Q: How does a nanobody grip a site that mixes greasy strands, exposed backbone and scattered charges? It has to cover the hydrocarbon without leaving polar groups buried and unpaired. The target here is a DUF3301 domain-containing protein from Gammaproteobacteria.

Target: MTWLMILLMLAAPAIAYWSAGRAAAELAVHHGRRACYHAGVQWLDQSVHLVKVRLRRSESGWLGWERHFRFEYSSGGEDRRAGLVIMHGRALAGLVGPMPEEASVH

Starting nanobody: EVQLVESGGGLVQPGGSLTLSCAASGFTFSKAQMAWYRQAPGKKRELVAGITILGSTSYMDSVKGRFTISRDNAKNSVYLQMNSLRAEDTAVYYCAAMLHYERFGDYWGQGTLVTVSS

A: Every structure and binding effect here is computed rather than measured. Numbering runs sequentially along each chain, with no antibody scheme. Each design makes a substitution in the reference, the best binder so far, and is compared with it.

Q: What does G105→H do in CDR3?

A: G105 has no steady target contact. The substitution is strongly disfavored by the calculation, and no reliable binding pose emerges. Glycine may allow a loop shape that a larger residue cannot adopt.

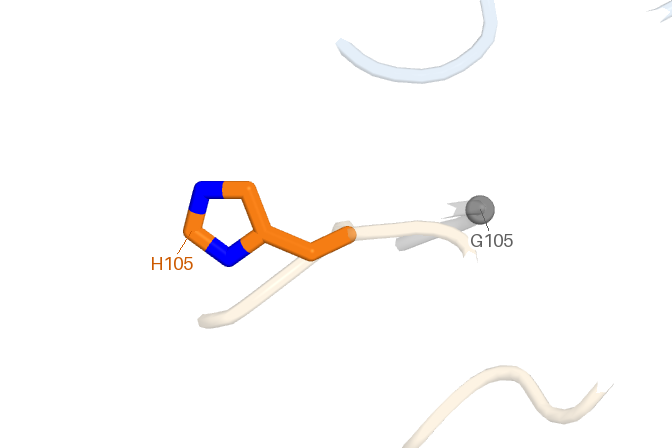
G105→H laid onto the reference pose, with the old side chain gray, the new one orange and no target residues (blue in other close-ups) near enough to draw. Here and below, any dashes link polar atoms that lie close in one sampled model; some don't hold up in repeat predictions, and the text doesn't count them.

Q: And its neighbor, F104→N?

A: F104 also lacks a lasting partner on the target. Computed binding goes down sharply, leaving the complex uncertain. The contacts do not explain this, though the ring may support CDR3 in this sequence.

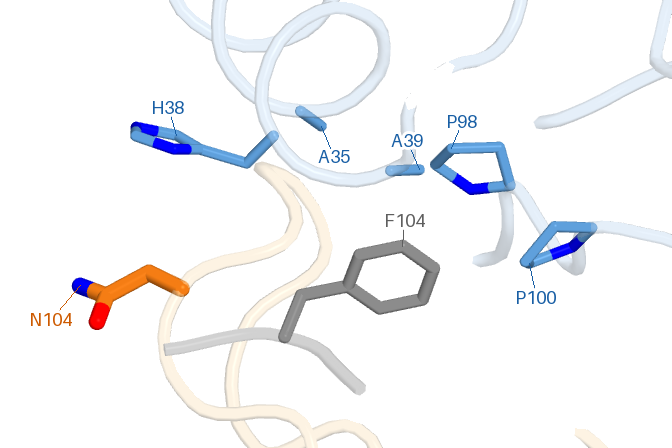
F104→N laid onto the reference pose, near target H38, P98 and P100.

Q: What about a charge there, F104→D?

A: This removes the same unengaged ring and is predicted to be very damaging. The binder cannot be placed with confidence. In the starting sequence, neither small polar residue seems able to stand in for phenylalanine.

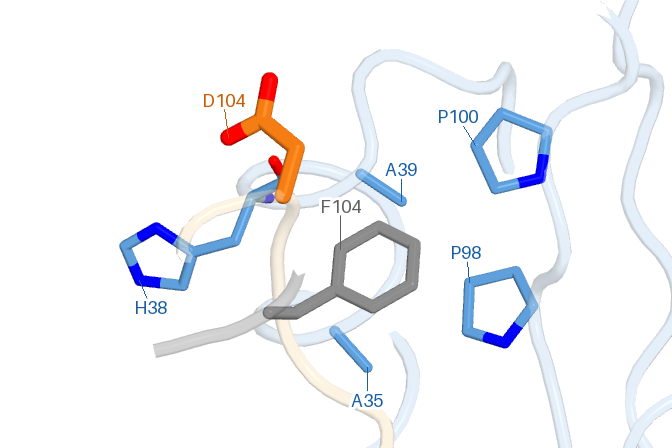
F104→D laid onto the reference pose, near target A35, H38 and P100.

Q: How does Y107→S fare?

A: Y107, in CDR3, makes no consistent contact with the target. The design is expected to be a much weaker binder and has no dependable pose. The tyrosine's role may lie within the nanobody itself.

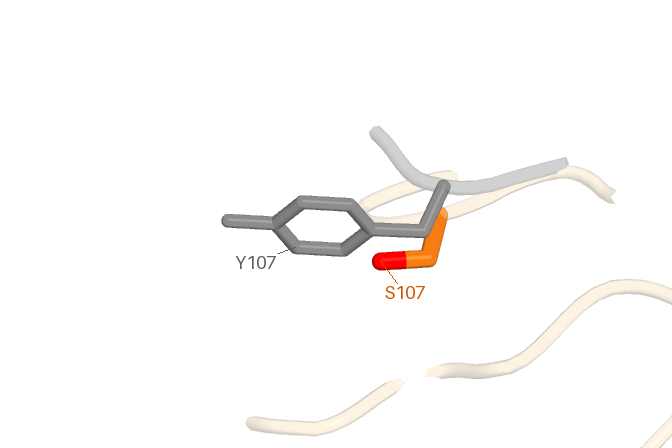
Y107→S laid onto the reference pose, with no target residue close enough to draw.

Q: And D106→S, in the same loop?

A: D106 has no steady target contact. Serine is predicted to be tolerated, with about the same result, and finds no partner either. The charge appears dispensable here. The starting sequence remains the reference.

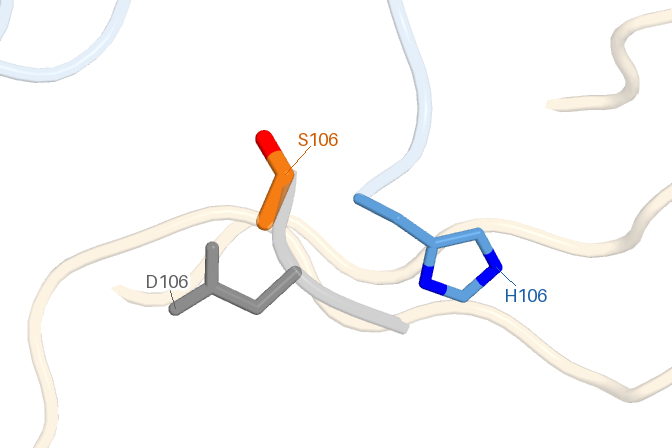
The binder's D106→S beside target H106.

Q: What happens with M98→D?

A: This CDR3 methionine only grazes target P98. The calculation heavily disfavors aspartate and gives no trustworthy pose. A carboxylate may be costly to bury where a nonpolar chain sits.

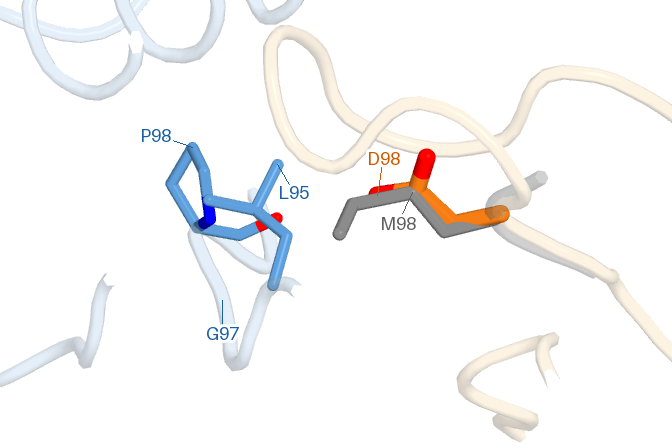
M98→D laid onto the reference pose, near target L95, G97 and P98.

Q: What about S58→R in CDR2?

A: S58 just brushes target M99. Computed binding goes up, and this design becomes the reference. Arginine hydrogen-bonds to the backbone of target M99 and forms a salt bridge with target E101. Its reach and charge probably outweigh any repulsion from nearby target R81.

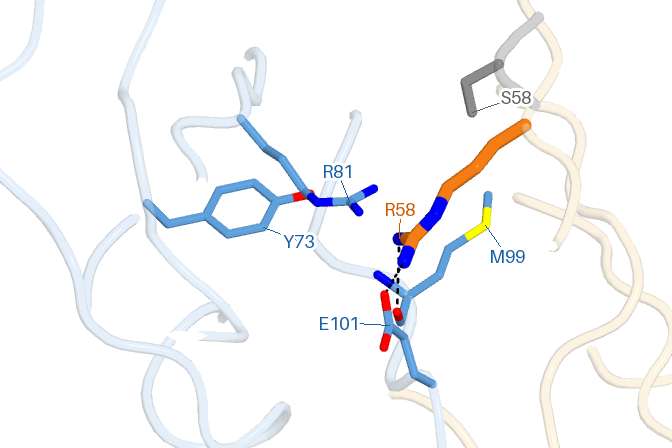
S58→R with target R81, M99 and E101.

Q: With R58 in place, what does F104→D do?

A: F104 now rests against target M99 and P100. Aspartate is predicted to be tolerated, with little net change, so the reference keeps phenylalanine. D104 only skims target H38, and binder Q33 loses its packing against target V96. The same substitution can thus fare very differently in another background, perhaps because R58 supplies an extra anchor.

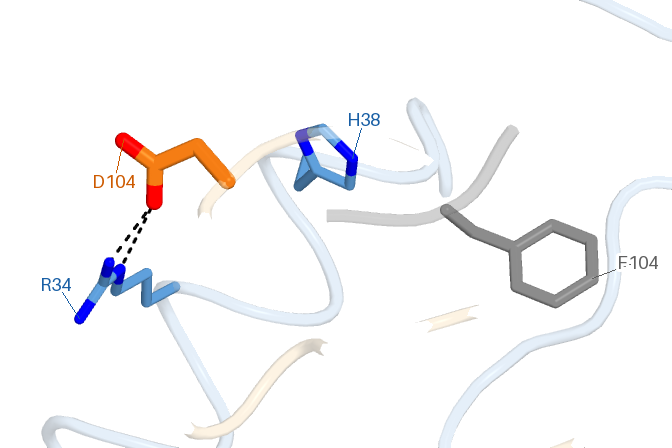
F104→D near target R34 and H38, with the old binder laid onto the new pose.

Q: How about Q33→S in CDR1?

A: Q33 lies against target V96, G97 and M99 and hydrogen-bonds to the G97 backbone. Serine is predicted to be severely damaging, with no convincing pose. It is probably too short to make that bond and fill the space.

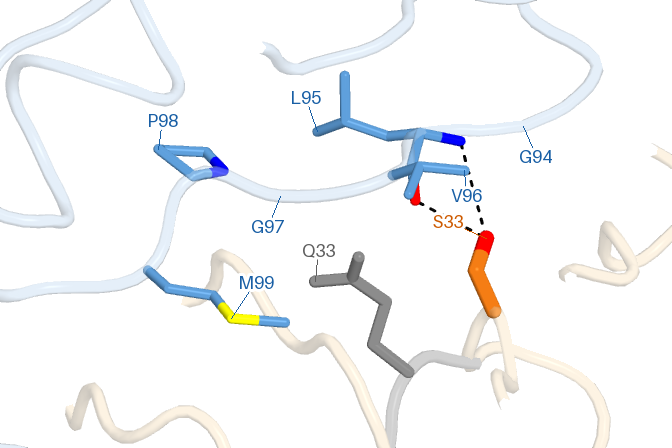
Q33→S with target V96, G97 and M99.

Q: And a larger residue, Q33→W?

A: The same packing and backbone bond are at stake. Computed binding falls steeply, and the binder's placement is uncertain. A rigid indole likely cannot fit where the slender amide does.

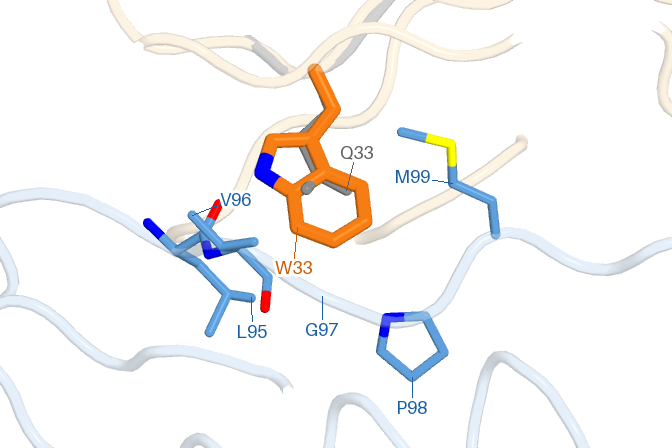
Q33→W laid onto the reference pose, near target V96, G97 and M99.

Q: What does G50→M do?

A: G50, in CDR2, has only glancing contact with target M99. Methionine is strongly disfavored by the calculation. It meets target V96, but the binder sits differently, suggesting that the original arrangement has no room for it.

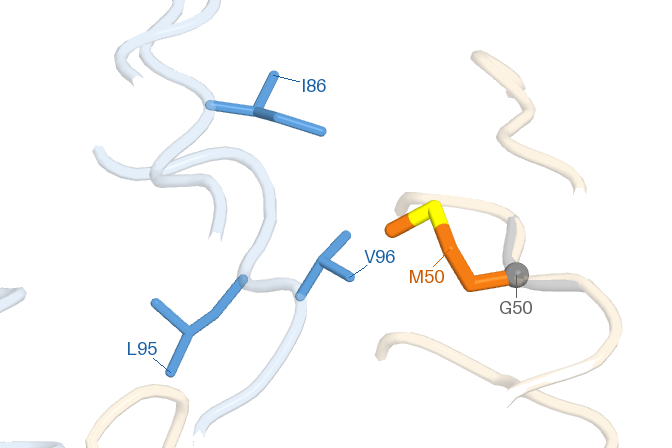
G50→M near target I86, L95 and V96, with the old binder laid onto the new pose.

Q: And L54→Y, also in CDR2?

A: L54 leans on target V96. This design is expected to be a weaker binder. Tyrosine keeps that contact and adds target H68 and I86, but binder I53 comes away from target G94. The ring may gain its contacts by displacing a neighbor.

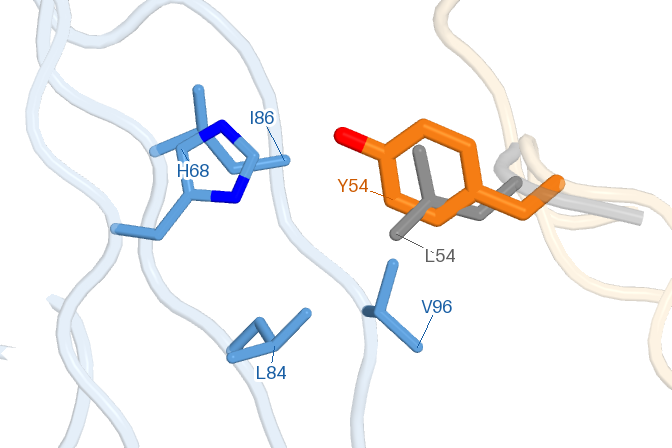
L54→Y with target H68, I86 and V96.

Q: What about R58→K?

A: R58 bonds to the target's M99 backbone and E101 side chain, close to its positive R81. Lysine is favored by the calculation and is carried into the reference. It stays near R81 and shows neither bond in this model. Elsewhere, binder F104 gains packing against target R34 and H38, and binder D106 hydrogen-bonds to that histidine. The benefit may therefore come from better seating of CDR3.

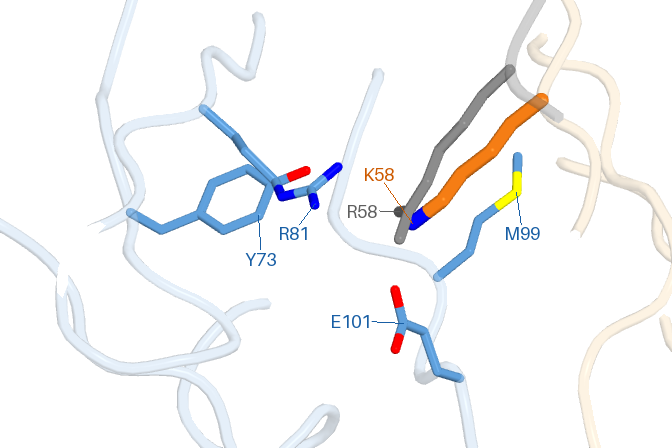
R58→K with target R81, M99 and E101.

Q: How does Q33→N fare?

A: Q33 still touches target V96, G97 and M99 and bonds to the G97 backbone. Computed binding drops greatly, and no reliable pose remains. Asparagine keeps the amide but is a methylene shorter, so reach seems to matter.

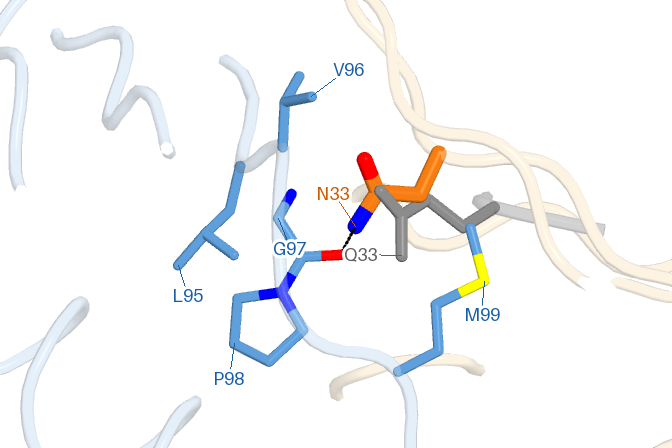
Q33→N with target V96, G97 and M99.

Q: And F104→N, now alongside K58?

A: Here the ring lies against target R34 and H38. The substitution is predicted to be damaging. Asparagine makes no steady contact, probably being too small to cover that part of the helix.

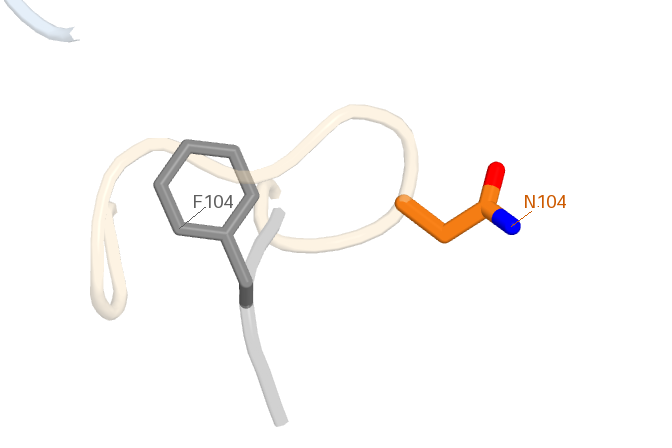
F104→N with the old binder laid onto the new pose and no target residue close enough to draw.

Q: What does Y101→R do in CDR3?

A: Y101 sits against target L92. The calculation strongly disfavors arginine and yields no credible pose. A charged group is likely a poor replacement for an aromatic face beside leucine.

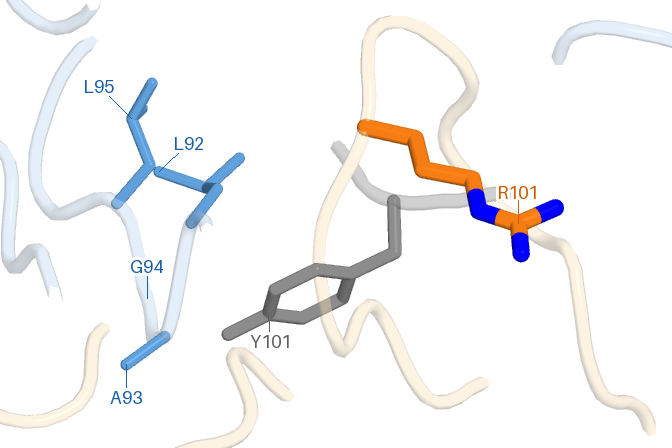
Y101→R with target L92, A93 and L95.

Q: What about D106→T?

A: D106 touches target H38 and hydrogen-bonds to it. Threonine is predicted to be advantageous and joins K58 in the reference. It keeps the hydrogen bond, while binder Y101 gains contact with target H31. A neutral hydroxyl appears sufficient, and the branched side chain may steady the loop. Serine's neutral result comes from another background, so it does not isolate the methyl group's effect.

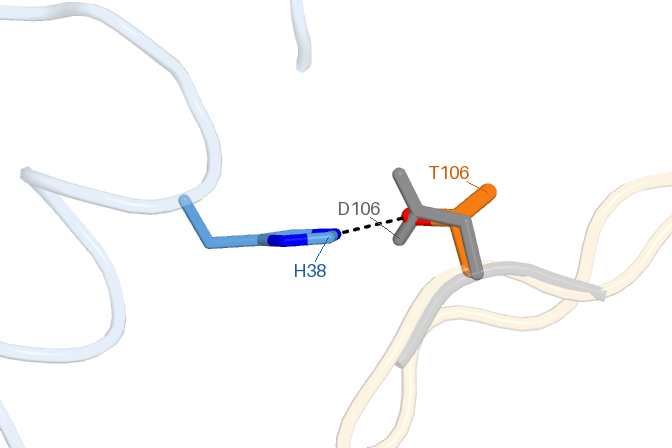
D106→T with target H38.

Q: How does Q33→I fare?

A: In this reference, Q33 contacts target G97 and M99 and bonds to the G97 backbone. Computed binding goes far down. Isoleucine touches both residues and target V96, but its side chain cannot hydrogen-bond. CDR3 also loses the backbone bond between H100 and target R34, Y101's packing against target H31, and T106's bond to target H38. A local mismatch seems to spread across the interface.

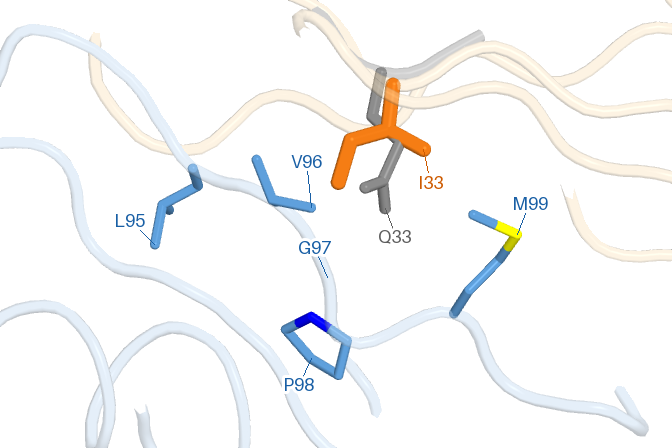
Q33→I with target V96, G97 and M99.

Q: And Q33→L?

A: It replaces the same glutamine beside target G97 and M99, and the design is expected to be a far weaker binder. Leucine packs as isoleucine does, and the same contacts of binder H100 and Y101 disappear, along with binder I53's contact with target L95. Hydrocarbon of similar size apparently cannot replace the amide.

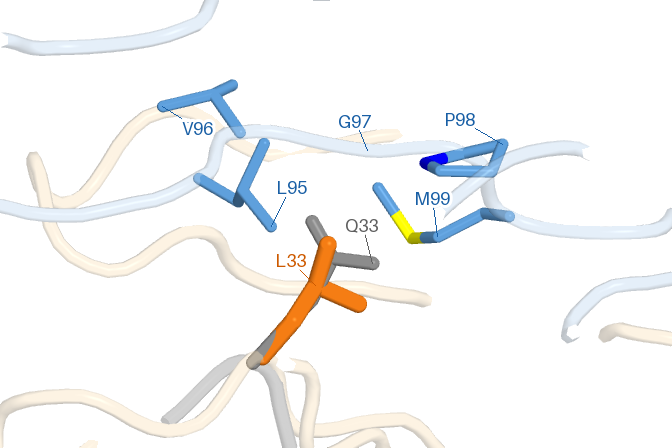
Q33→L with target V96, G97 and M99.

Q: Which design ranks highest overall?

A: S58→K + D106→T. Its computed binding is far better than that of the starting sequence, and its interface is predicted with confidence. In this model, K58 does form a salt bridge with target E101.

Its sequence: EVQLVESGGGLVQPGGSLTLSCAASGFTFSKAQMAWYRQAPGKKRELVAGITILGSTKYMDSVKGRFTISRDNAKNSVYLQMNSLRAEDTAVYYCAAMLHYERFGTYWGQGTLVTVSS

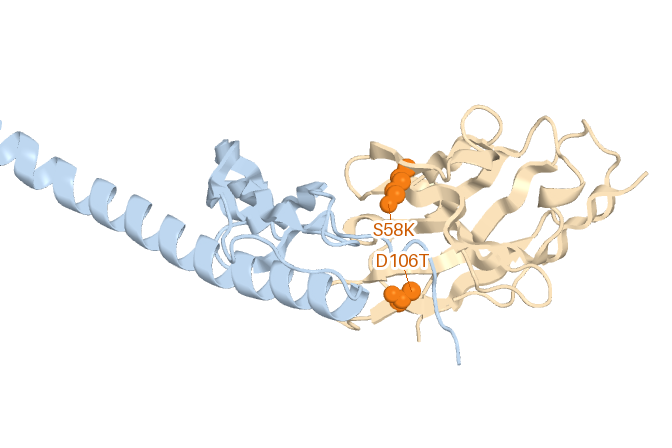
The whole final complex, with the target pale blue, the binder pale orange and the K58 and T106 side chains as orange spheres.

Q: What does this target want from a binder?

A: The predictions favor glutamine at binder position 33, whose amide reaches the target's G97 backbone. Position 58 suits a long positive side chain near target E101, with lysine ahead of arginine. In CDR3, they favor aromatic Y101 against target H31 and L92, aromatic F104 against target R34 and H38, and a threonine at 106 that bonds to target H38.

Around these, binder T52, I53 and L54 cover the target strand from G94 to V96, and binder K31 pairs with target E59. Framework residues Y37, R45, L47 and W108 hold the target's P100 to V105 stretch, partly through its backbone. Of this surrounding set, only L54 is probed by substitution.

The predictions disfavor shorter, bulkier or purely nonpolar residues at binder position 33, added bulk at G50, L54 or G105, aspartate at M98, and replacing the rings of Y101 or Y107 with the polar residues tried. Even a residue with little target contact can be costly to change, and added contacts can still come with lower computed binding.